The site on this target, a DUF1330 domain-containing protein from Pseudomonadota, poses a problem of mixed chemistry. Its helices present nonpolar side chains alongside glutamates and an arginine, so a binder must cover a water-avoiding surface while accommodating charged neighbours. The starting design is a helical minibinder of 63 residues. Every structure and every effect on binding described here comes from computation, not experiment.

Target sequence: MAAFFIVTTTVKDSEAYQTYVQSVGPTLVAFGGKALLRGKAVAALAGTMTHQMVGIIEFPDIDELNAWHASEAYQVLIPLRSRAADMTITSYVVPA

Starting binder sequence: SIEFIEELARKYGDEKFVGIAAIILAAYAIKERKGEMTERDKEFVEELKKRALERADRIEAQQ

Backbone model:
Amino acid sequence: MAAFFIVTTTVKDSEAYQTYVQSVGPTLVAFGGKALLRGKAVAALAGTMTHQMVGIIEFPDIDELNAWHASEAYQVLIPLRSRAADMTITSYVVPA
Amino acid sequence: SIEFIEELARKYGDEKFVGIAAIILAAYAIKERKGEMTERDKEFVEELKKRALERADRIEAQQ
């Protein structure tokens, strides 16, 4: 049963963001994470748009996604993430 | 080795060090999940994690 997270992003520091992006990829791969989509917002068709960038990362299941998020490899990146960007990251499961 | 961690710490500032450390820790996470970690690997990972967290704390303090 697949799980995924959706991240929406506003970049605050381009150089820090580049470093974050280059570093986070291997941490995702370690837990079976794969990028499904990335995009830039065009318009708010309904509701309120907060960030202009979106990414969707799929994992084999929610246990792998949670293990990634809790991993020391990812956790050491969180202060860099905060300097680099404002992000909203929400995890989801595909219902049975 | 611990000597490798010291070399990285001398060469890179906080953000780059944390980024490189995350990549290395991810590689060891794969090894750990395969059940292939040696005691030497565990010692290396603990020291790298400690150093990376110190640098991460400095980044946070500068916000």

## Variant 1: position 16

Methionine in place of the binder's Lys16 is predicted to impair binding severely. The lysine, in helix 2, only grazes target Thr19, and the variant cannot be placed reliably on the target. So marginal a contact does not explain the loss.

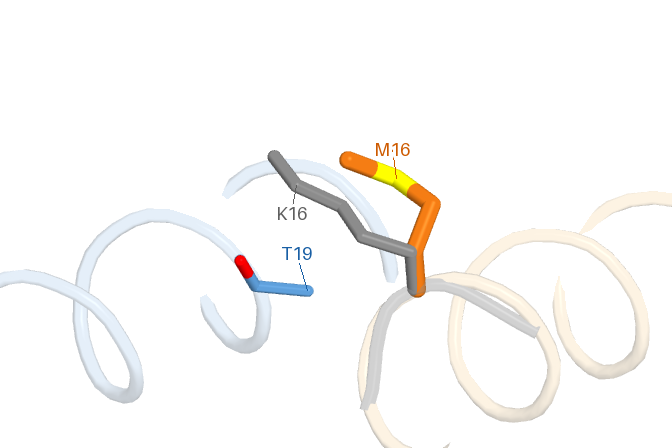
Methionine (orange) in place of Lys16 (gray), overlaid on the earlier pose, with target Thr19 (blue). In every panel, a dashed line is a polar contact in that particular model; some don't hold up in repeat predictions, and the text doesn't count them.

## Variant 2: position 62

With aspartate in place of Gln62, predicted binding is essentially unchanged. The helix 3 glutamine has no stable partner, and the aspartate just reaches target Arg83. Binder Ile59 gains a backbone hydrogen bond to that arginine, without evident benefit. The mutation is not kept.

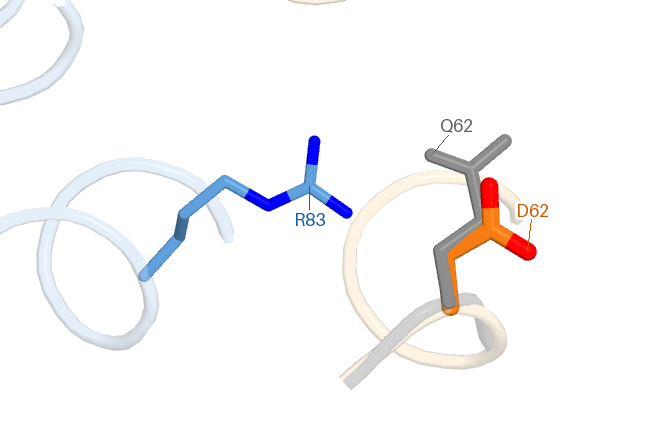
Aspartate in place of Gln62, with target Arg83.

## Variant 3: position 59

Glutamate in place of Ile59 gives a much poorer predicted binder. The helix 3 isoleucine lies against target Pro79 and Arg83. Glutamate forms a salt bridge with the arginine but leaves the proline, while binder Val18 loses target Leu77. The new ion pair apparently cannot replace the nonpolar packing.

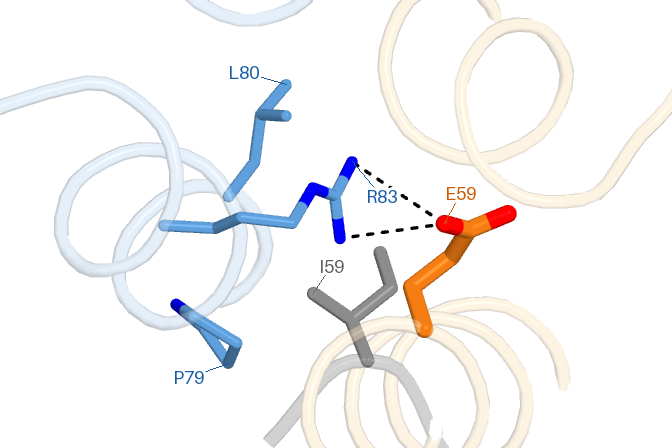
Glutamate in place of Ile59, with target Pro79, Leu80 and Arg83.

## Variant 4: position 18

Predicted affinity is far lower with glutamate in place of Val18. The helix 2 valine rests on target Val76 and Leu77, whereas the variant has no dependable bound arrangement. A likely reason is the cost of stripping water from a carboxylate beside these hydrocarbon side chains.

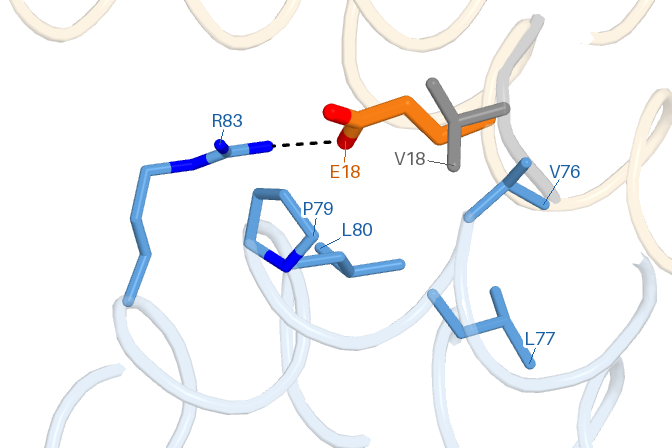
Glutamate in place of Val18, with target Val76, Leu77 and Leu80.

## Variant 5: position 15

Aspartate in place of Glu15 leaves predicted binding about the same. The shorter acid, in helix 2, retains contact with target Leu80 and the salt bridge to target Arg83, though it no longer packs against the arginine. Binder Val18 shifts from target Val76 and Leu77 to Leu80. The starting design is retained.

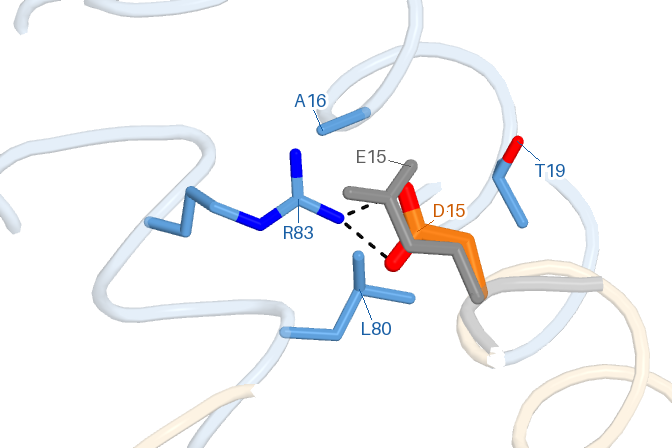
Aspartate in place of Glu15, with target Leu80 and Arg83.

## Variant 6: positions 23 and 33

Phenylalanine in place of Ile23, together with valine in place of Arg33, greatly reduces predicted binding. Both lie in helix 2. Isoleucine touches target Ser23 and Pro26, but phenylalanine keeps only the proline. Valine forfeits all the arginine's contacts with the target: a salt bridge to Glu64, packing against Phe31 and a hydrogen bond to the Ala30 backbone. Binder Gly19 also loses its hydrogen bond to target Ser23. Either mutation, or both, could be responsible.

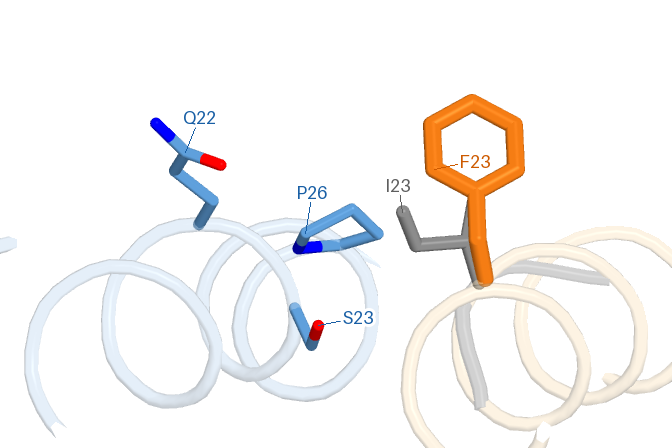
Phenylalanine in place of Ile23, with target Gln22, Ser23 and Pro26.

## Variant 7: position 53

Phenylalanine in place of Leu53 is predicted to improve binding. From helix 3, leucine reaches only target Val76, while the ring spans target Glu72, Gln75 and Val76. This broader coverage probably outweighs the contacts that binder Leu25 and Ala52 lose with that valine. Binder Gln63 also gains a hydrogen bond to the backbone of target Arg83. This becomes the best design so far.

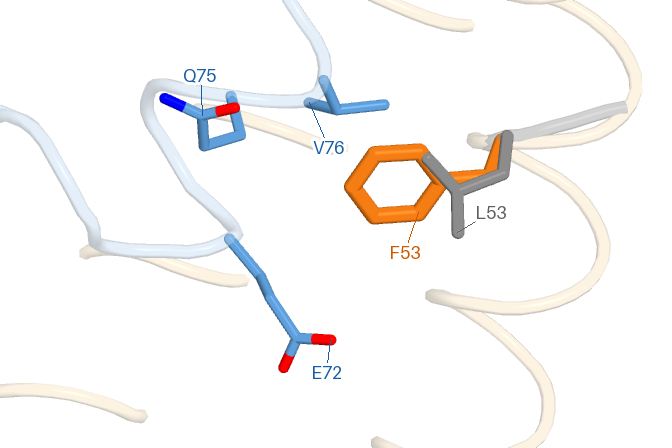
Phenylalanine in place of Leu53, with target Glu72, Gln75 and Val76.

## Variant 8: positions 22 and 62

With methionine in place of Ala22 and isoleucine in place of Gln62, predicted affinity is much lower. The alanine sits against target Leu77, and the glutamine only brushes target Arg83. No reliable complex emerges for the variant. Methionine may overcrowd the middle of the helix 2 interface, but its effect is not isolated.

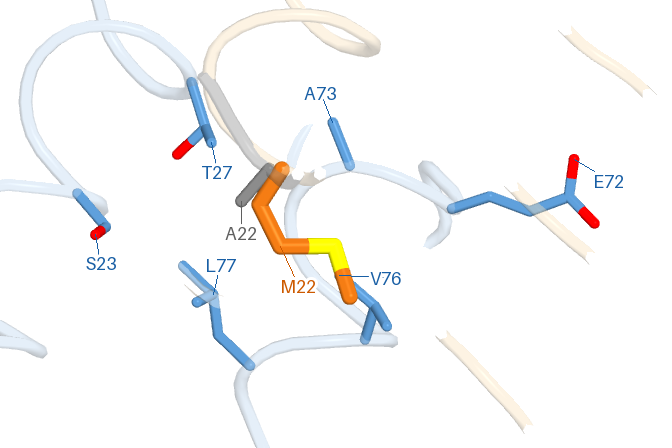
Methionine in place of Ala22, overlaid on the earlier pose, with target Ala73, Val76 and Leu77.

## Variant 9: position 60

Valine in place of Glu60 makes little difference to predicted binding. Both side chains meet target Pro79 from helix 3, while the binder's terminal Gln63 loses its contacts with target Ser82 and Arg83. The mutation is not carried forward.

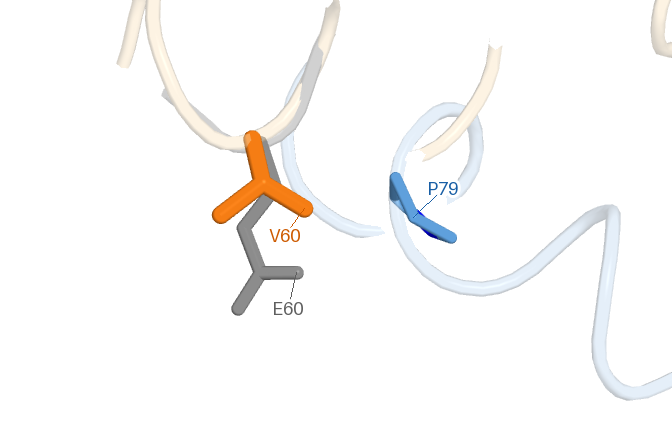
Valine in place of Glu60, with target Pro79.

## Variant 10: positions 25 and 56

Phenylalanine in place of Leu25 and leucine in place of Ala56 together yield a far poorer predicted binder. Position 25, previously touching target Ala73 alone, adds target Glu72 and Val76. Position 56 keeps target Val76 and Pro79. Binder Phe53, however, loses target Gln75 and Val76, suggesting that the enlarged side chains compete with it for one surface. Their separate effects are unknown.

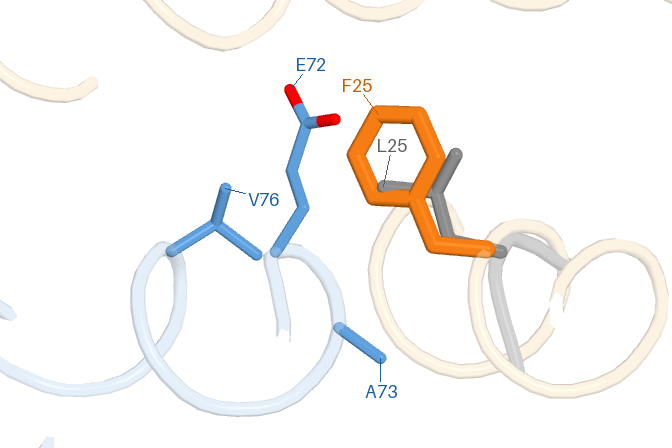
Phenylalanine in place of Leu25, with target Glu72, Ala73 and Val76.

## Variant 11: position 60

Predicted affinity is higher with alanine in place of Glu60. Contact with target Pro79 persists, so the contacts offer no explanation. Valine also removes the charge yet brings no gain, which suggests that alanine's small size or preference for helices matters. Ala60 joins Phe53 in the best design so far.

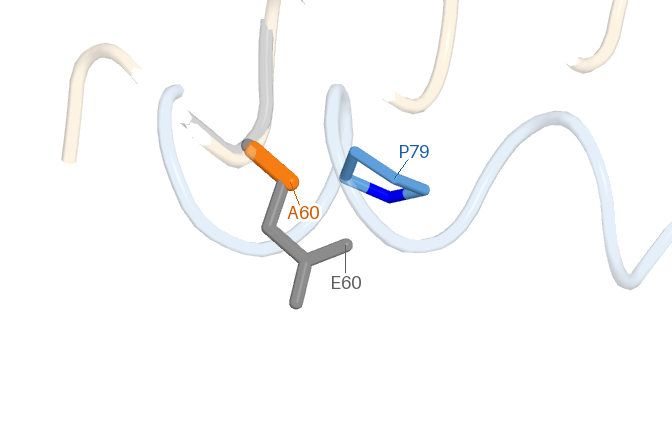
Alanine in place of Glu60, with target Pro79.

## Variant 12: position 59

Valine in place of Ile59 is predicted to impair binding. Both residues touch target Pro79, but valine is one carbon smaller and may cover the ring less fully. Isoleucine stays.

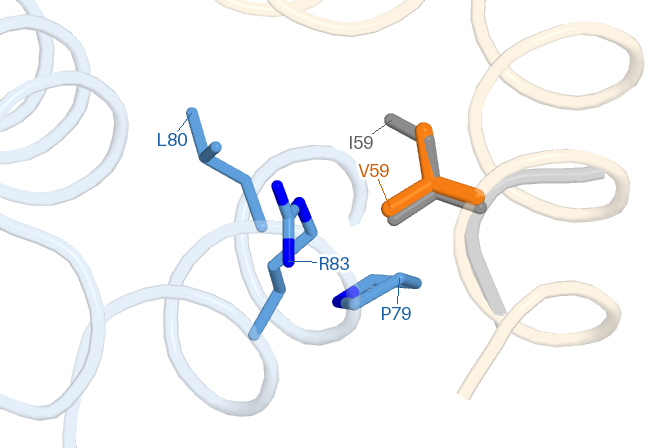
Valine in place of Ile59, with target Pro79, Leu80 and Arg83.

## Variant 13: positions 15 and 29

Aspartate in place of Glu15, combined with valine in place of Ala29, gives a better predicted binder. Aspartate again holds target Leu80 and the salt bridge to target Arg83. Further along helix 2, alanine scarcely reaches target Phe31, whereas valine settles against both it and target Ala30. Binder Val18 trades target Leu77 for Leu80, and binder Arg33 loses its hydrogen bond to target Ala30. Since aspartate alone is neutral in the starting design, valine's added packing is the likelier cause. Both mutations are carried forward.

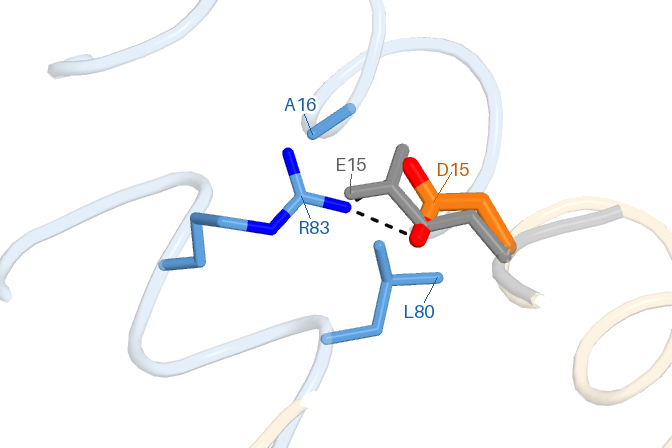
Aspartate in place of Glu15, with target Ala16, Leu80 and Arg83.

## Variant 14: position 53

With asparagine in place of Phe53, predicted binding is reduced. The ring's coverage of target Glu72, Gln75 and Val76 dwindles to glancing contacts with the glutamate and valine. As with leucine, a smaller side chain seems to serve this patch less well.

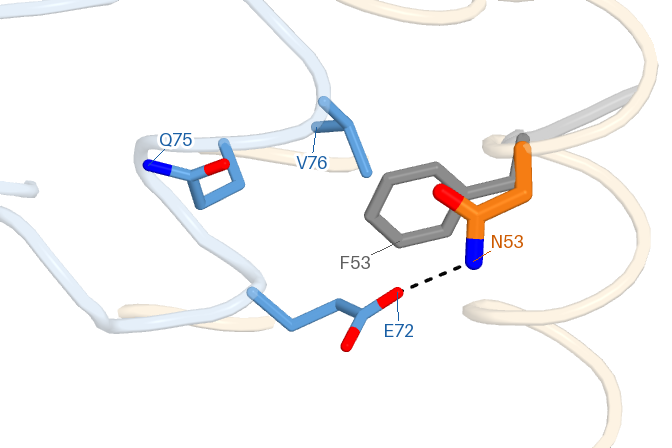
Asparagine in place of Phe53, with target Glu72, Gln75 and Val76.

## Variant 15: positions 26 and 49

Serine in place of Ala26 and arginine in place of Lys49 leave predicted affinity roughly level. Serine stays against target Pro26 and exchanges packing with target Thr27 for a hydrogen bond to its backbone. Arginine, in helix 3, reproduces lysine's packing and salt bridge with target Glu72. These appear to be even trades, and neither is kept.

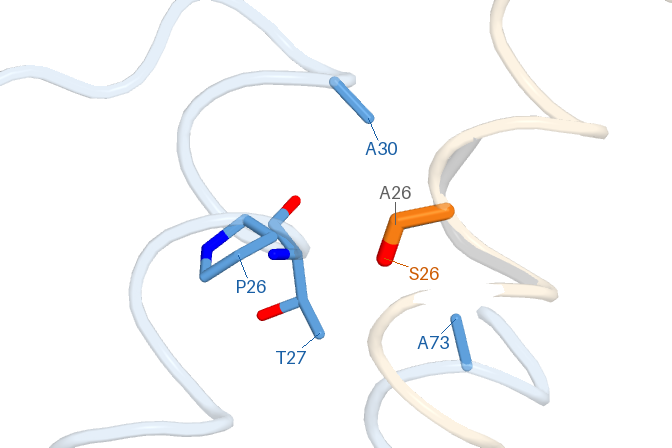
Serine in place of Ala26, with target Pro26 and Thr27.

## Variant 16: position 59

Proline in place of Ile59 sharply reduces predicted binding. Packing against target Pro79 gives way to a faint contact with target Arg83. Binder Ala60 also loses target Pro79, and binder Gln63 loses target Arg83. Lacking a backbone amide hydrogen, proline probably disrupts the end of helix 3.

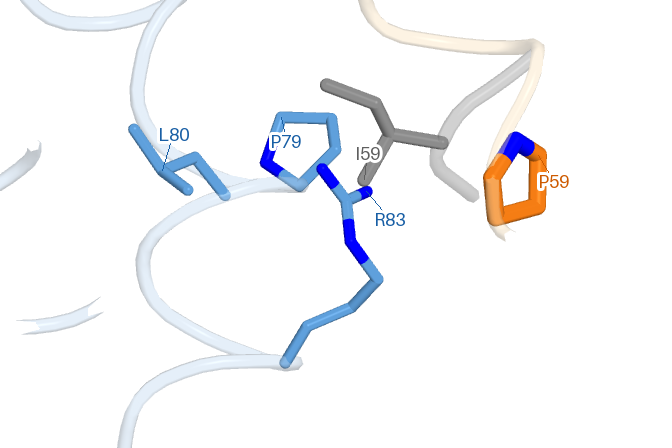
Proline in place of Ile59, with target Pro79, Leu80 and Arg83.

## Variant 17: position 22

Predicted binding is about the same with serine in place of Ala22. Serine preserves the contact with target Leu77 and adds a hydrogen bond to the backbone of target Ala73, which may only repay the cost of dehydrating the hydroxyl. Alanine remains.

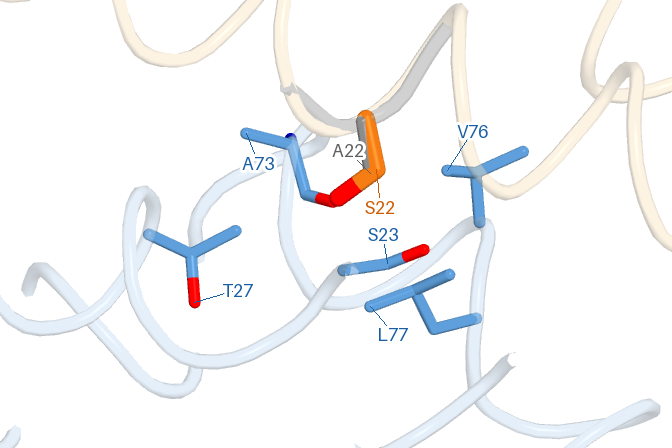
Serine in place of Ala22, with target Ala73 and Leu77.

## The resulting design and the target's preferences

The best design overall is variant 13, which carries Asp15, Val29, Phe53 and Ala60. Its predicted affinity is far higher than that of the starting design.

Final binder sequence: SIEFIEELARKYGDDKFVGIAAIILAAYVIKERKGEMTERDKEFVEELKKRAFERADRIAAQQ

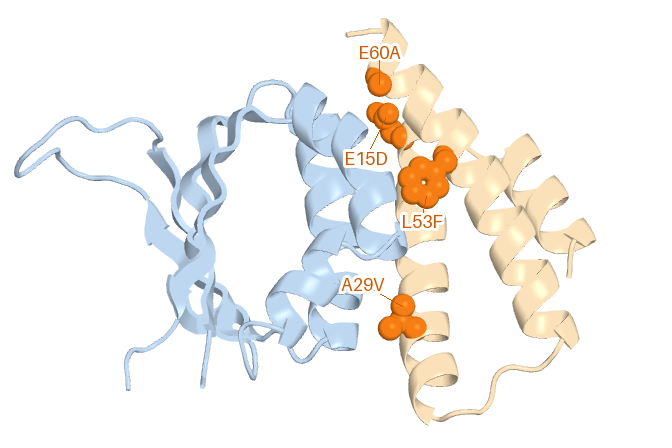
The final complex, with the target pale blue, the binder pale orange and the side chains that differ from the start as orange spheres.

The predictions favor a largely nonpolar face on binder helices 2 and 3. In helix 2, this means Val18 against target Val76 and Leu80, small residues at positions 22 and 26, and probably valine at 29 to reach target Ala30 and Phe31. In helix 3, it means an aromatic ring at 53 across target Glu72, Gln75 and Val76, with isoleucine at 59 and alanine at 60 over target Pro79. Complementary charges flank this face: an acid at 15 for target Arg83, arginine at 33 for target Glu64, and a basic residue at 49 for target Glu72.

The predictions disfavor glutamate at binder positions 18 and 59, valine or proline at 59, asparagine at 53 and, for unclear reasons, methionine at 16. Added bulk at 22, 23, 25 or 56 and removal of Arg33 also warrant caution, although that evidence comes only from paired mutations.